# Single and paired changes in a minibinder against a HAD hydrolase-like protein

The target is a HAD hydrolase-like protein from Bacteroidales, and the sequence used may represent one domain of it.

Target sequence: MFRQRGLSPADVVYIGDETRDVEACKKTGIPMIAVTWGMNNKTILASMKPEGIADSPDDLPGLISRIVSV

Starting binder, 92 residues: QNYLPPIFGYDELSEEERREFERYRAALEAILASSPRVKMIIVKLPEGGIVALMPASSDEEARRRILRANIEAARKAGDEDAVEILEALLSQ

This is the structural model for those sequences.
């Protein structure tokens, strides 16, 4: 049984560095890649279980491709 | 004309924010060119700036439609910070 939770989740990828963003994306179904070079450290971001974690910009293409692949 | 992907919010970035964004801009543009299912990539930079990237084939109506949908979702989630940011992108 499907329950609709947010809009256009498969159409958007969010890239950010805040734990509030991880929570918001989980509530809306928007996939998020957390970056570790911002304000929050990797351990805290990883504990929120975002869709992906990037340690450098070079990680982004592979992560995004996995998240949005069909 | 140039058929570069539209980057909304770029002109509002500081020089430092632009320099940071340029570190991964090429990777994001390559994804948009190769993954037709991706309609928008939203990037929140550590300094606070936000940009939205869309495929080069996107038009202004598609941008507004996607932004409005995400504003609605952010409101339902109670994320007032996300609403404010997305509405600023919509007004550009």
């Amino acid at each position: 049984m499907f329950r609709q939770r947010g809009l256009s989740p498969a159409d958007v990828v969010y890239i950010g560095d805040e734990t509030r963003d991880v929570e918001a994306c989980k509530k809306t179904g928007i996939p998020m890649i957390a970056v570790t070079w911002g304000m929050n450290n990797k351990t805290i971001l990883a504990s929120m279980k975002p869709e992906g974690i990037a340690d450098s910009p070079d990680d982004l293409p592979g992560l995004i491709s996995r998240i949005v692949s069909v | 004309q140039n058929y570069l992907p539209p980057i909304f919010g770029y002109d509002e970035l500081s020089e430092e924010e632009r320099r940071e964004f340029e570190r991964y801009r090429a990777a994001l543009e390559a994804i948009l060119a190769s993954s037709p299912r991706v309609k928008m990539i939203i990037v929140k930079l550590p300094e606070g700036g936000i940009v939205a990237l869309m495929p080069a084939s996107s038009d202004e109506e598609a941008r507004r439609r996607i932004l409005r949908a995400n504003i609605e979702a952010a409101r339902k989630a109670g994320d007032e910070d996300a609403v404010e940011i997305l509405e600023a992108l919509l007004s550009q």

The site centers on the target strand from V12 to G16, which pairs with strand 1 of the binder. On one side, binder helix 1 lies against target W37 and the helical surface from P57 to I64. On the other, binder helices 2 and 3 approach the target helix bearing R20, D21 and T28.

All structures and binding outcomes here are computed predictions, not measurements. Each mutant is built on and compared with the reference, the best design up to that point. Changes always refer to binder residues.

## 1. V43E and P46V

Binding is evaluated for V43E with P46V, which is predicted to hurt it greatly. In the reference, V43 on strand 1 packs against target I15, and P46 in the following loop rests on target G38. The mutant has no reliable binding pose. A carboxylate beside the hydrophobic I15 is a plausible cause, although losing the rigid proline may also matter.

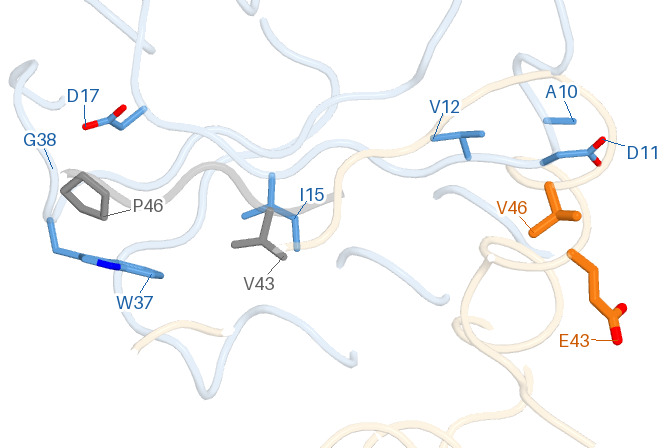
V43E and P46V overlaid on the reference pose near target I15 and G38, with old side chains gray, new ones orange and target residues blue. Dashes in these pictures mark polar contacts in a single prediction; the text goes by what most predictions agree on, which may be fewer bonds.

## 2. A27R and I42E

In the A27R/I42E variant, the binder's predicted hold on the target is far weaker. A27 on helix 1 originally touches target P61, while I42 on strand 1 packs against target V12 and Y14 and forms backbone hydrogen bonds with V13 and I15. The mutant cannot be placed with confidence. Burying glutamate amid the paired strands would be costly, but this pair alone cannot assign the loss.

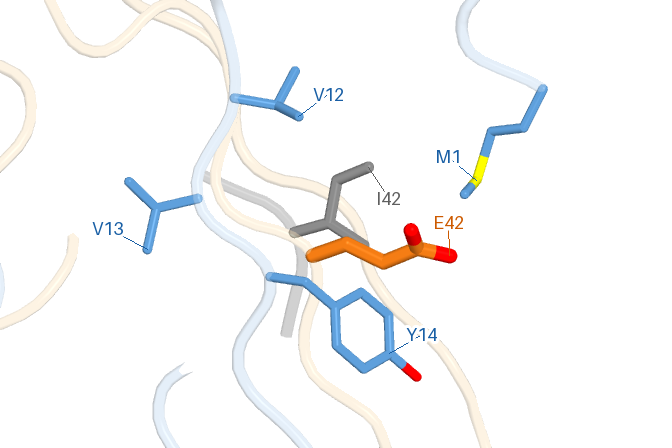
I42E beside target V12, V13 and Y14.

## 3. M40Y

The M40Y variant's predicted engagement with the target fades sharply. M40 begins strand 1, making backbone hydrogen bonds with target D11 and V13 and laying its side chain on V12. With tyrosine, no dependable pose emerges. The rigid ring probably fits poorly in a space that flexible methionine can adapt to.

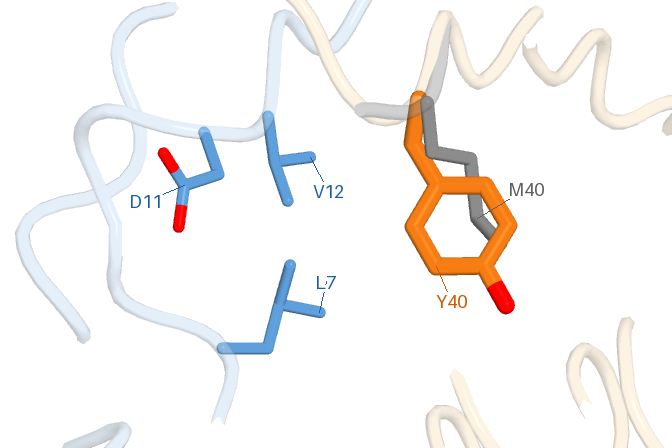
M40Y beside target L7, D11 and V12.

## 4. R37A and A69E

Together, R37A and A69E are predicted neither to help nor to hurt binding. Loop residue 37 gives up its packing on target V70 and only grazes D11 and V68. On helix 2, glutamate loses the contact A69 made with target L7, and binder A77 also leaves target K27. These contacts appear dispensable here, unless the changes offset each other. Neither is kept.

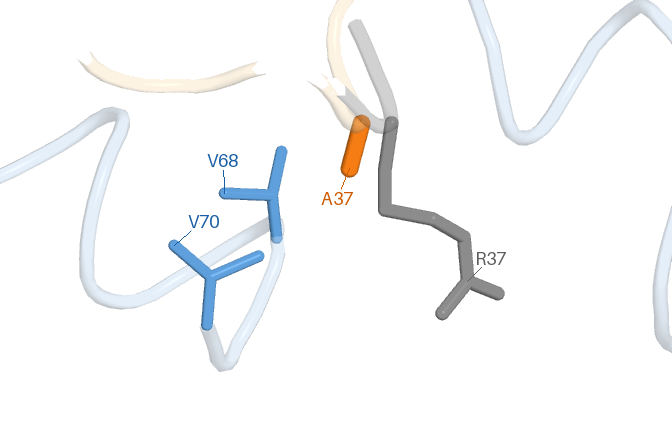
R37A near target V68 and V70.

## 5. I31V and A62L

In the I31V/A62L variant, the modelled hold on the target is stronger. Valine on helix 1 preserves isoleucine's packing against target P61 and I64. Position 62 on helix 2, previously without a stable contact, now brushes target L7. Binder Y24 gains a hydrogen bond to target W37 while leaving P57. A subtly better hydrophobic fit may be responsible, but neither change can be credited alone. Both enter the reference.

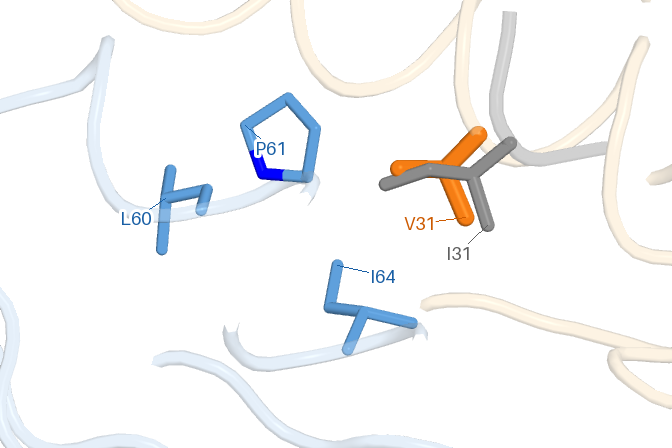
I31V against target L60, P61 and I64.

## 6. R23Q and M40I

The R23Q/M40I variant's engagement with the target likely fades. R23 on helix 1 packs against target W37 in the reference, whereas the shorter glutamine only skims P57. I40 retains the backbone bonds to target D11 and V13. Binder Y24 trades its hydrogen bond to target W37 for packing on P57, and binder P46 reaches target D17. Reduced contact with W37 or branching at position 40 could explain the decline.

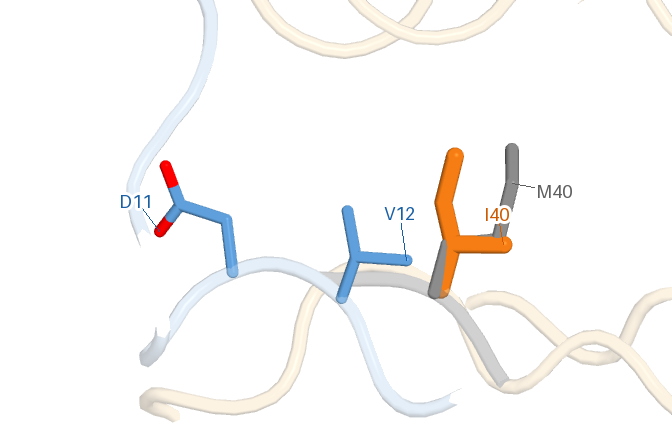
M40I beside target D11 and V12.

## 7. V38L and N70P

Binding is evaluated for V38L with N70P, which is predicted to help. In the loop before strand 1, valine contacts only target V68, while leucine also reaches V12 and V13. On helix 2, proline loses asparagine's faint contacts with target V12 and I30.

The pose shifts, bringing binder L28 onto target L60 and binder K39 onto target L7. Binder Y24 again exchanges its hydrogen bond to target W37 for packing on P57. Leucine's wider hydrophobic coverage is an attractive explanation, though proline may contribute by altering helix 2. Both changes are carried forward.

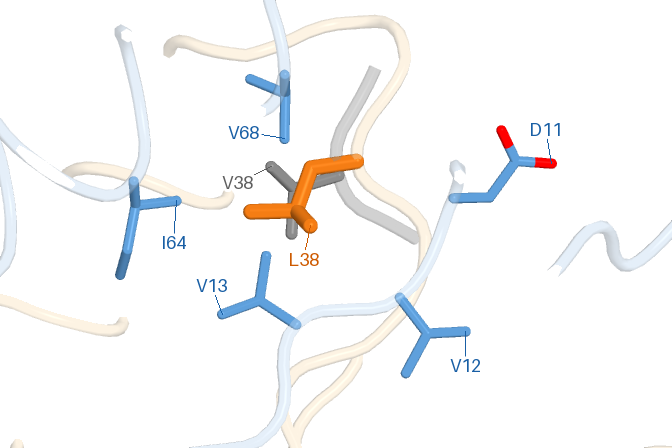
V38L among target V12, V13 and V68.

## 8. R37W and M40I

In the R37W/M40I variant, the computed hold on the target is much weaker. R37 hydrogen-bonds to the backbone of target V68 in the reference, and tryptophan replaces this with packing. I40 keeps its backbone bonds but loses methionine's contact with target V12.

The binder moves, gaining helix 2 contacts with target T28 and I30. However, binder L28 separates from target I15, and binder L38 from target V13 and V68. The added packing apparently cannot replace these hydrophobic contacts.

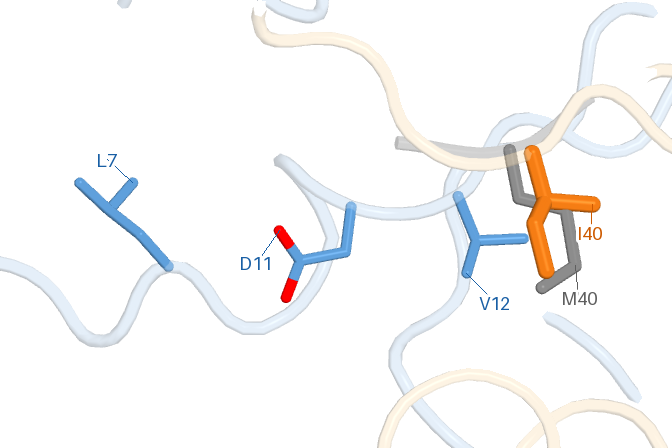
M40I near target L7, D11 and V12.

## 9. V43P

The V43P variant's engagement with the target likely falls steeply. V43 packs against target I15, and with proline the complex has no well-defined pose. Proline lacks an amide hydrogen and restricts the backbone, so it probably distorts strand 1 between I42 and K44, both of which hydrogen-bond to the target. Along with mutant 1, this suggests a need for a nonpolar, strand-favoring residue.

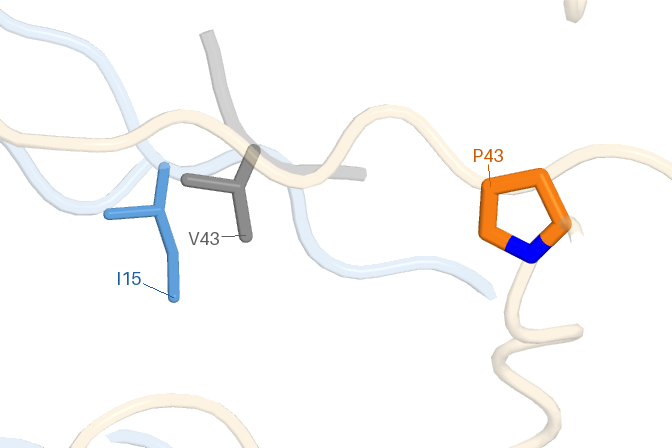
V43P overlaid on the reference pose beside target I15.

## 10. L28F

L28F is predicted to hurt binding. Leucine on helix 1 bridges target I15 and L60, whereas phenylalanine contacts L60 and I64 and leaves I15. Binder E20 also loses its hydrogen bond to target W37, binder Y24 leaves target L60, and binder P46 leaves target D17. The larger ring seems to disturb the seating of helix 1 despite being suitably hydrophobic.

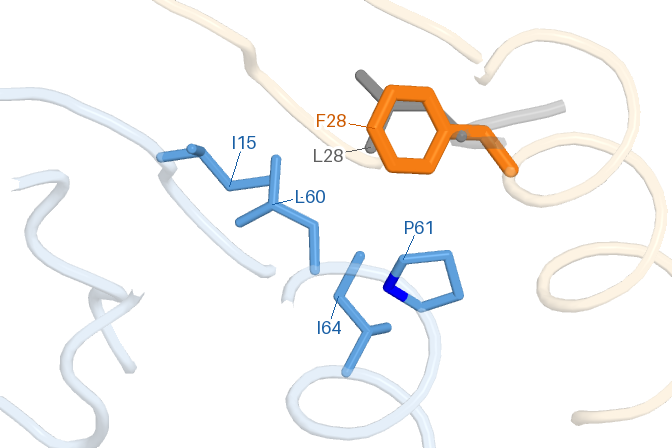
L28F among target I15, L60, P61 and I64.

## 11. R37I and K44R

In the R37I/K44R variant, the expected hold on the target is far weaker. I37 loses the hydrogen bond to the backbone of target V68 and makes only marginal contacts. On strand 1, R44 reproduces lysine's packing on target Y14, backbone bond with I15 and salt bridge with D21, and likewise sits near the positive R20.

The pose shifts, and contacts with target L7, A24 and G38 disappear. The local contacts point more toward position 37, but do not explain the size of the loss or clear K44R.

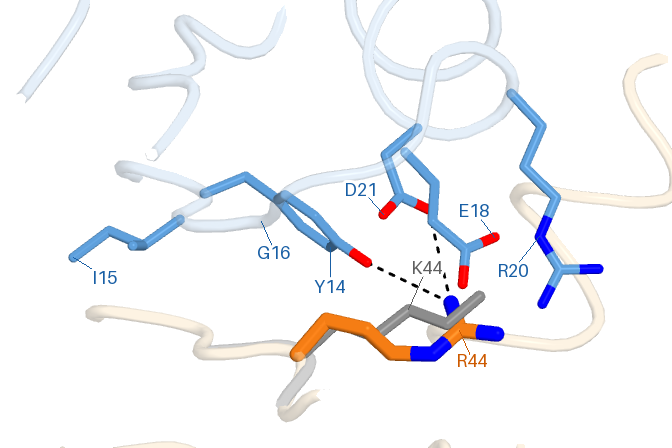
K44R among target Y14, I15, E18, R20 and D21.

## 12. M40L and L89F

The M40L/L89F variant's engagement with the target likely weakens. L40 maintains methionine's backbone bonds and packing on target V12, and position 89 on helix 3 has no persistent target contact before or after. The losses occur elsewhere: binder V83 and L86 leave target A24, and L86 also leaves target Y14. Either change might displace helix 3 by altering the binder's internal packing.

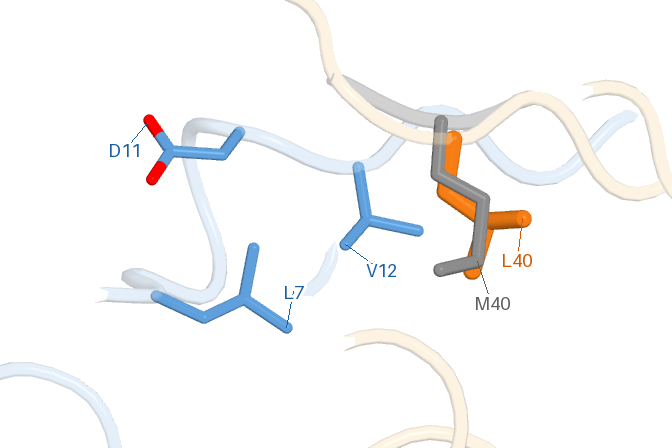
M40L near target L7, D11 and V12.

## 13. M40F and K44Y

Binding is evaluated for M40F with K44Y, which is predicted to hurt it severely. In the reference, M40 packs on target V12, and K44 lies on target Y14 while pairing with D21. The mutant yields no credible pose. Phenylalanine may crowd position 40 as tyrosine seems to in mutant 3, and Y44 cannot supply a salt bridge, so either could contribute.

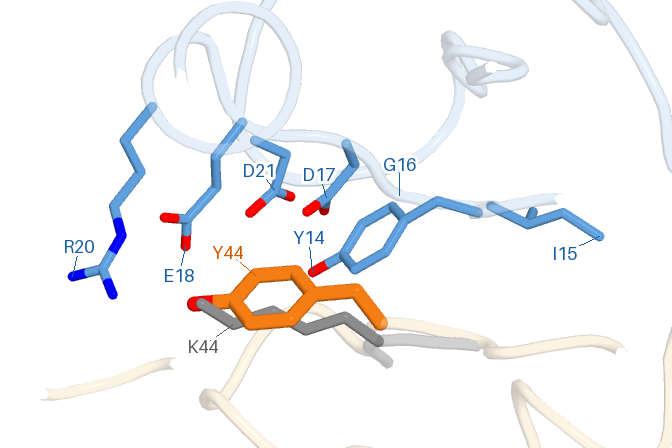
K44Y near target Y14, E18, R20 and D21.

## 14. R37F and K39L

In the R37F/K39L variant, the predicted hold on the target is greatly reduced. R37 and K39 hydrogen-bond to the backbones of target V68 and G6, respectively. K39 also packs on target L7 and D11 and pairs its backbone with D11. No convincing pose remains after the changes. Two hydrophobic side chains probably suit this polar loop poorly, as neither can donate a hydrogen bond.

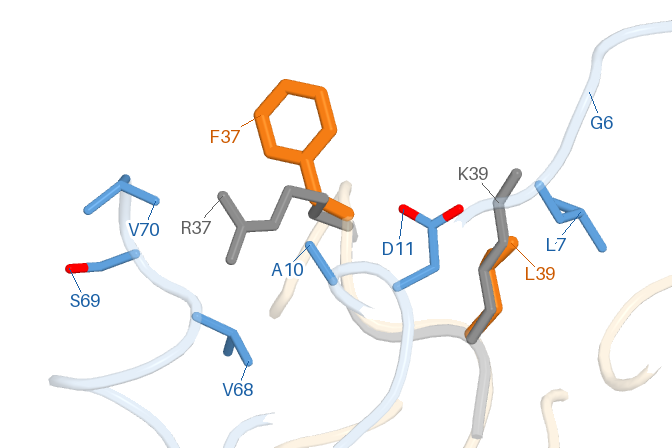
R37F and K39L near target G6, L7, D11 and V68.

## 15. A27R

The A27R variant's engagement with the target likely intensifies. Alanine touches only target P61, whereas arginine extends along P57, D58 and P61 and forms a salt bridge with D58. Its long aliphatic stem and positive tip appear well matched to two prolines beside an acid.

The pose shifts, settling helix 2 against target L7 and P9. Binder M40 loses its backbone bond to target D11, and some helix 3 packing is also lost. A27R joins the reference, and its benefit here suggests that I42E drives the loss in mutant 2.

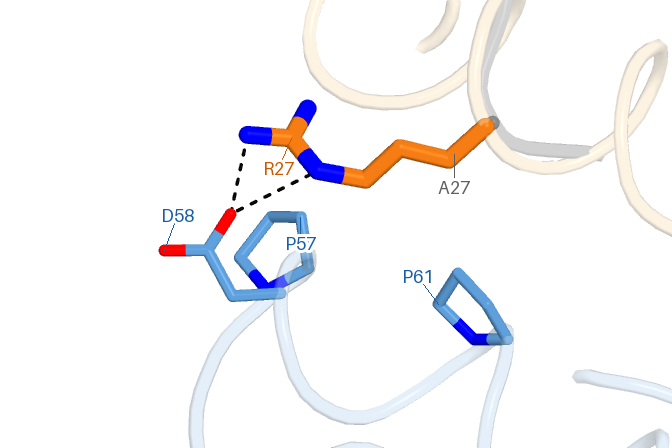
A27R against target P57, D58 and P61.

## 16. R23N

R23N is predicted to hurt binding. Arginine lightly touches target W37 and P57 in the reference, while asparagine retains only the slight contact with P57. As with glutamine in mutant 6, the shorter, neutral residue fails to reach W37. Length or charge may therefore matter here, although such faint contacts explain little.

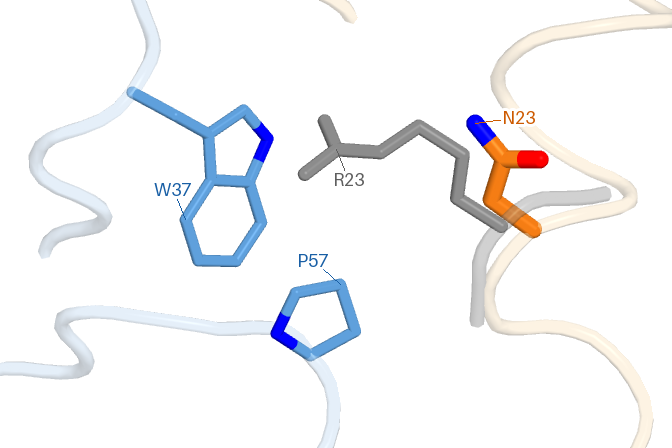
R23N near target W37 and P57.

## 17. S35A

In the S35A variant, the modelled hold on the target is weaker. Serine, in the loop after helix 1, grazes target S65 and V68, and alanine grazes only V68. The pose shifts: binder K39 and M40 gain interactions with target D11, while binder L62 and R65 leave target L7. The serine hydroxyl may help shape the loop, but the direct contacts offer no clear cause.

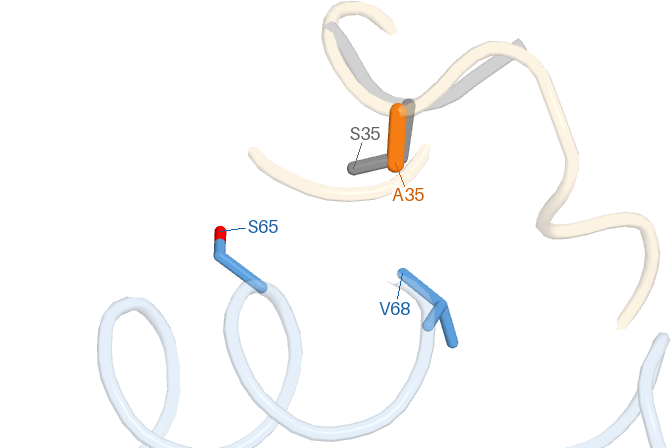
S35A near target S65 and V68.

## 18. R27E and K44E

The R27E/K44E variant's engagement with the target likely drops sharply. E27 retains packing on target P61 but loses P57 and the salt bridge to D58. E44 keeps its packing on target Y14 and backbone bond with I15, and adds a hydrogen bond to Y14. However, lysine's salt bridges to target E18 and D21 give way to a like-charge approach to D21.

The binder shifts, and helix 2 loses contacts with target L7, P9 and I30. Both charge reversals plausibly contribute, since each faces an acidic patch.

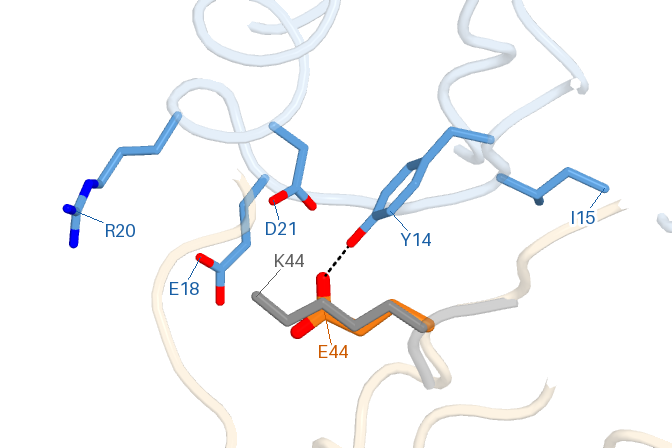
K44E among target Y14, E18, R20 and D21.

## The final design and what the target favors

Mutant 15 is the best design overall, carrying A27R, I31V, V38L, A62L and N70P. Its interface is modelled with confidence, and its predicted binding is far better than that of the starting binder.

Final sequence: QNYLPPIFGYDELSEEERREFERYRARLEAVLASSPRLKMIIVKLPEGGIVALMPASSDEELRRRILRAPIEAARKAGDEDAVEILEALLSQ

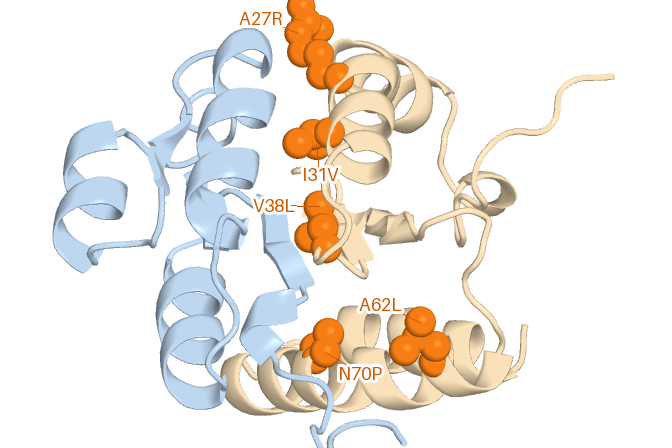
The final complex, with the target pale blue, the binder pale orange and side chains that differ from the start shown as orange spheres.

The predictions favor an intact binder strand from positions 40 to 44, paired with target V13 and I15. Its preferred side chains are flexible methionine at 40 and branched hydrophobic residues at 41 to 43, covering target V12, Y14 and I15. Aliphatic residues of moderate size at binder positions 28, 31 and 38 extend this surface to target L60, P61, I64 and V68. Binder E20 and Y24 engage target W37, and helix 2 adds packing on target L7, P9, T28 and I30.

Around this core, the predictions favor positive binder residues facing target acids: R27 for D58, and K44 for E18 and D21. They also support retaining binder R23, S35 and K39, though for less certain reasons.

The features to avoid are proline or glutamate within the binder strand, aromatic rings at 28 or 40, and acids at 27 or 44. Large hydrophobic residues at 37 also accompany predicted losses. Much of this evidence comes from paired changes, so the clearest cases are those tested alone: the predicted gain from A27R and the large predicted losses from M40Y and V43P.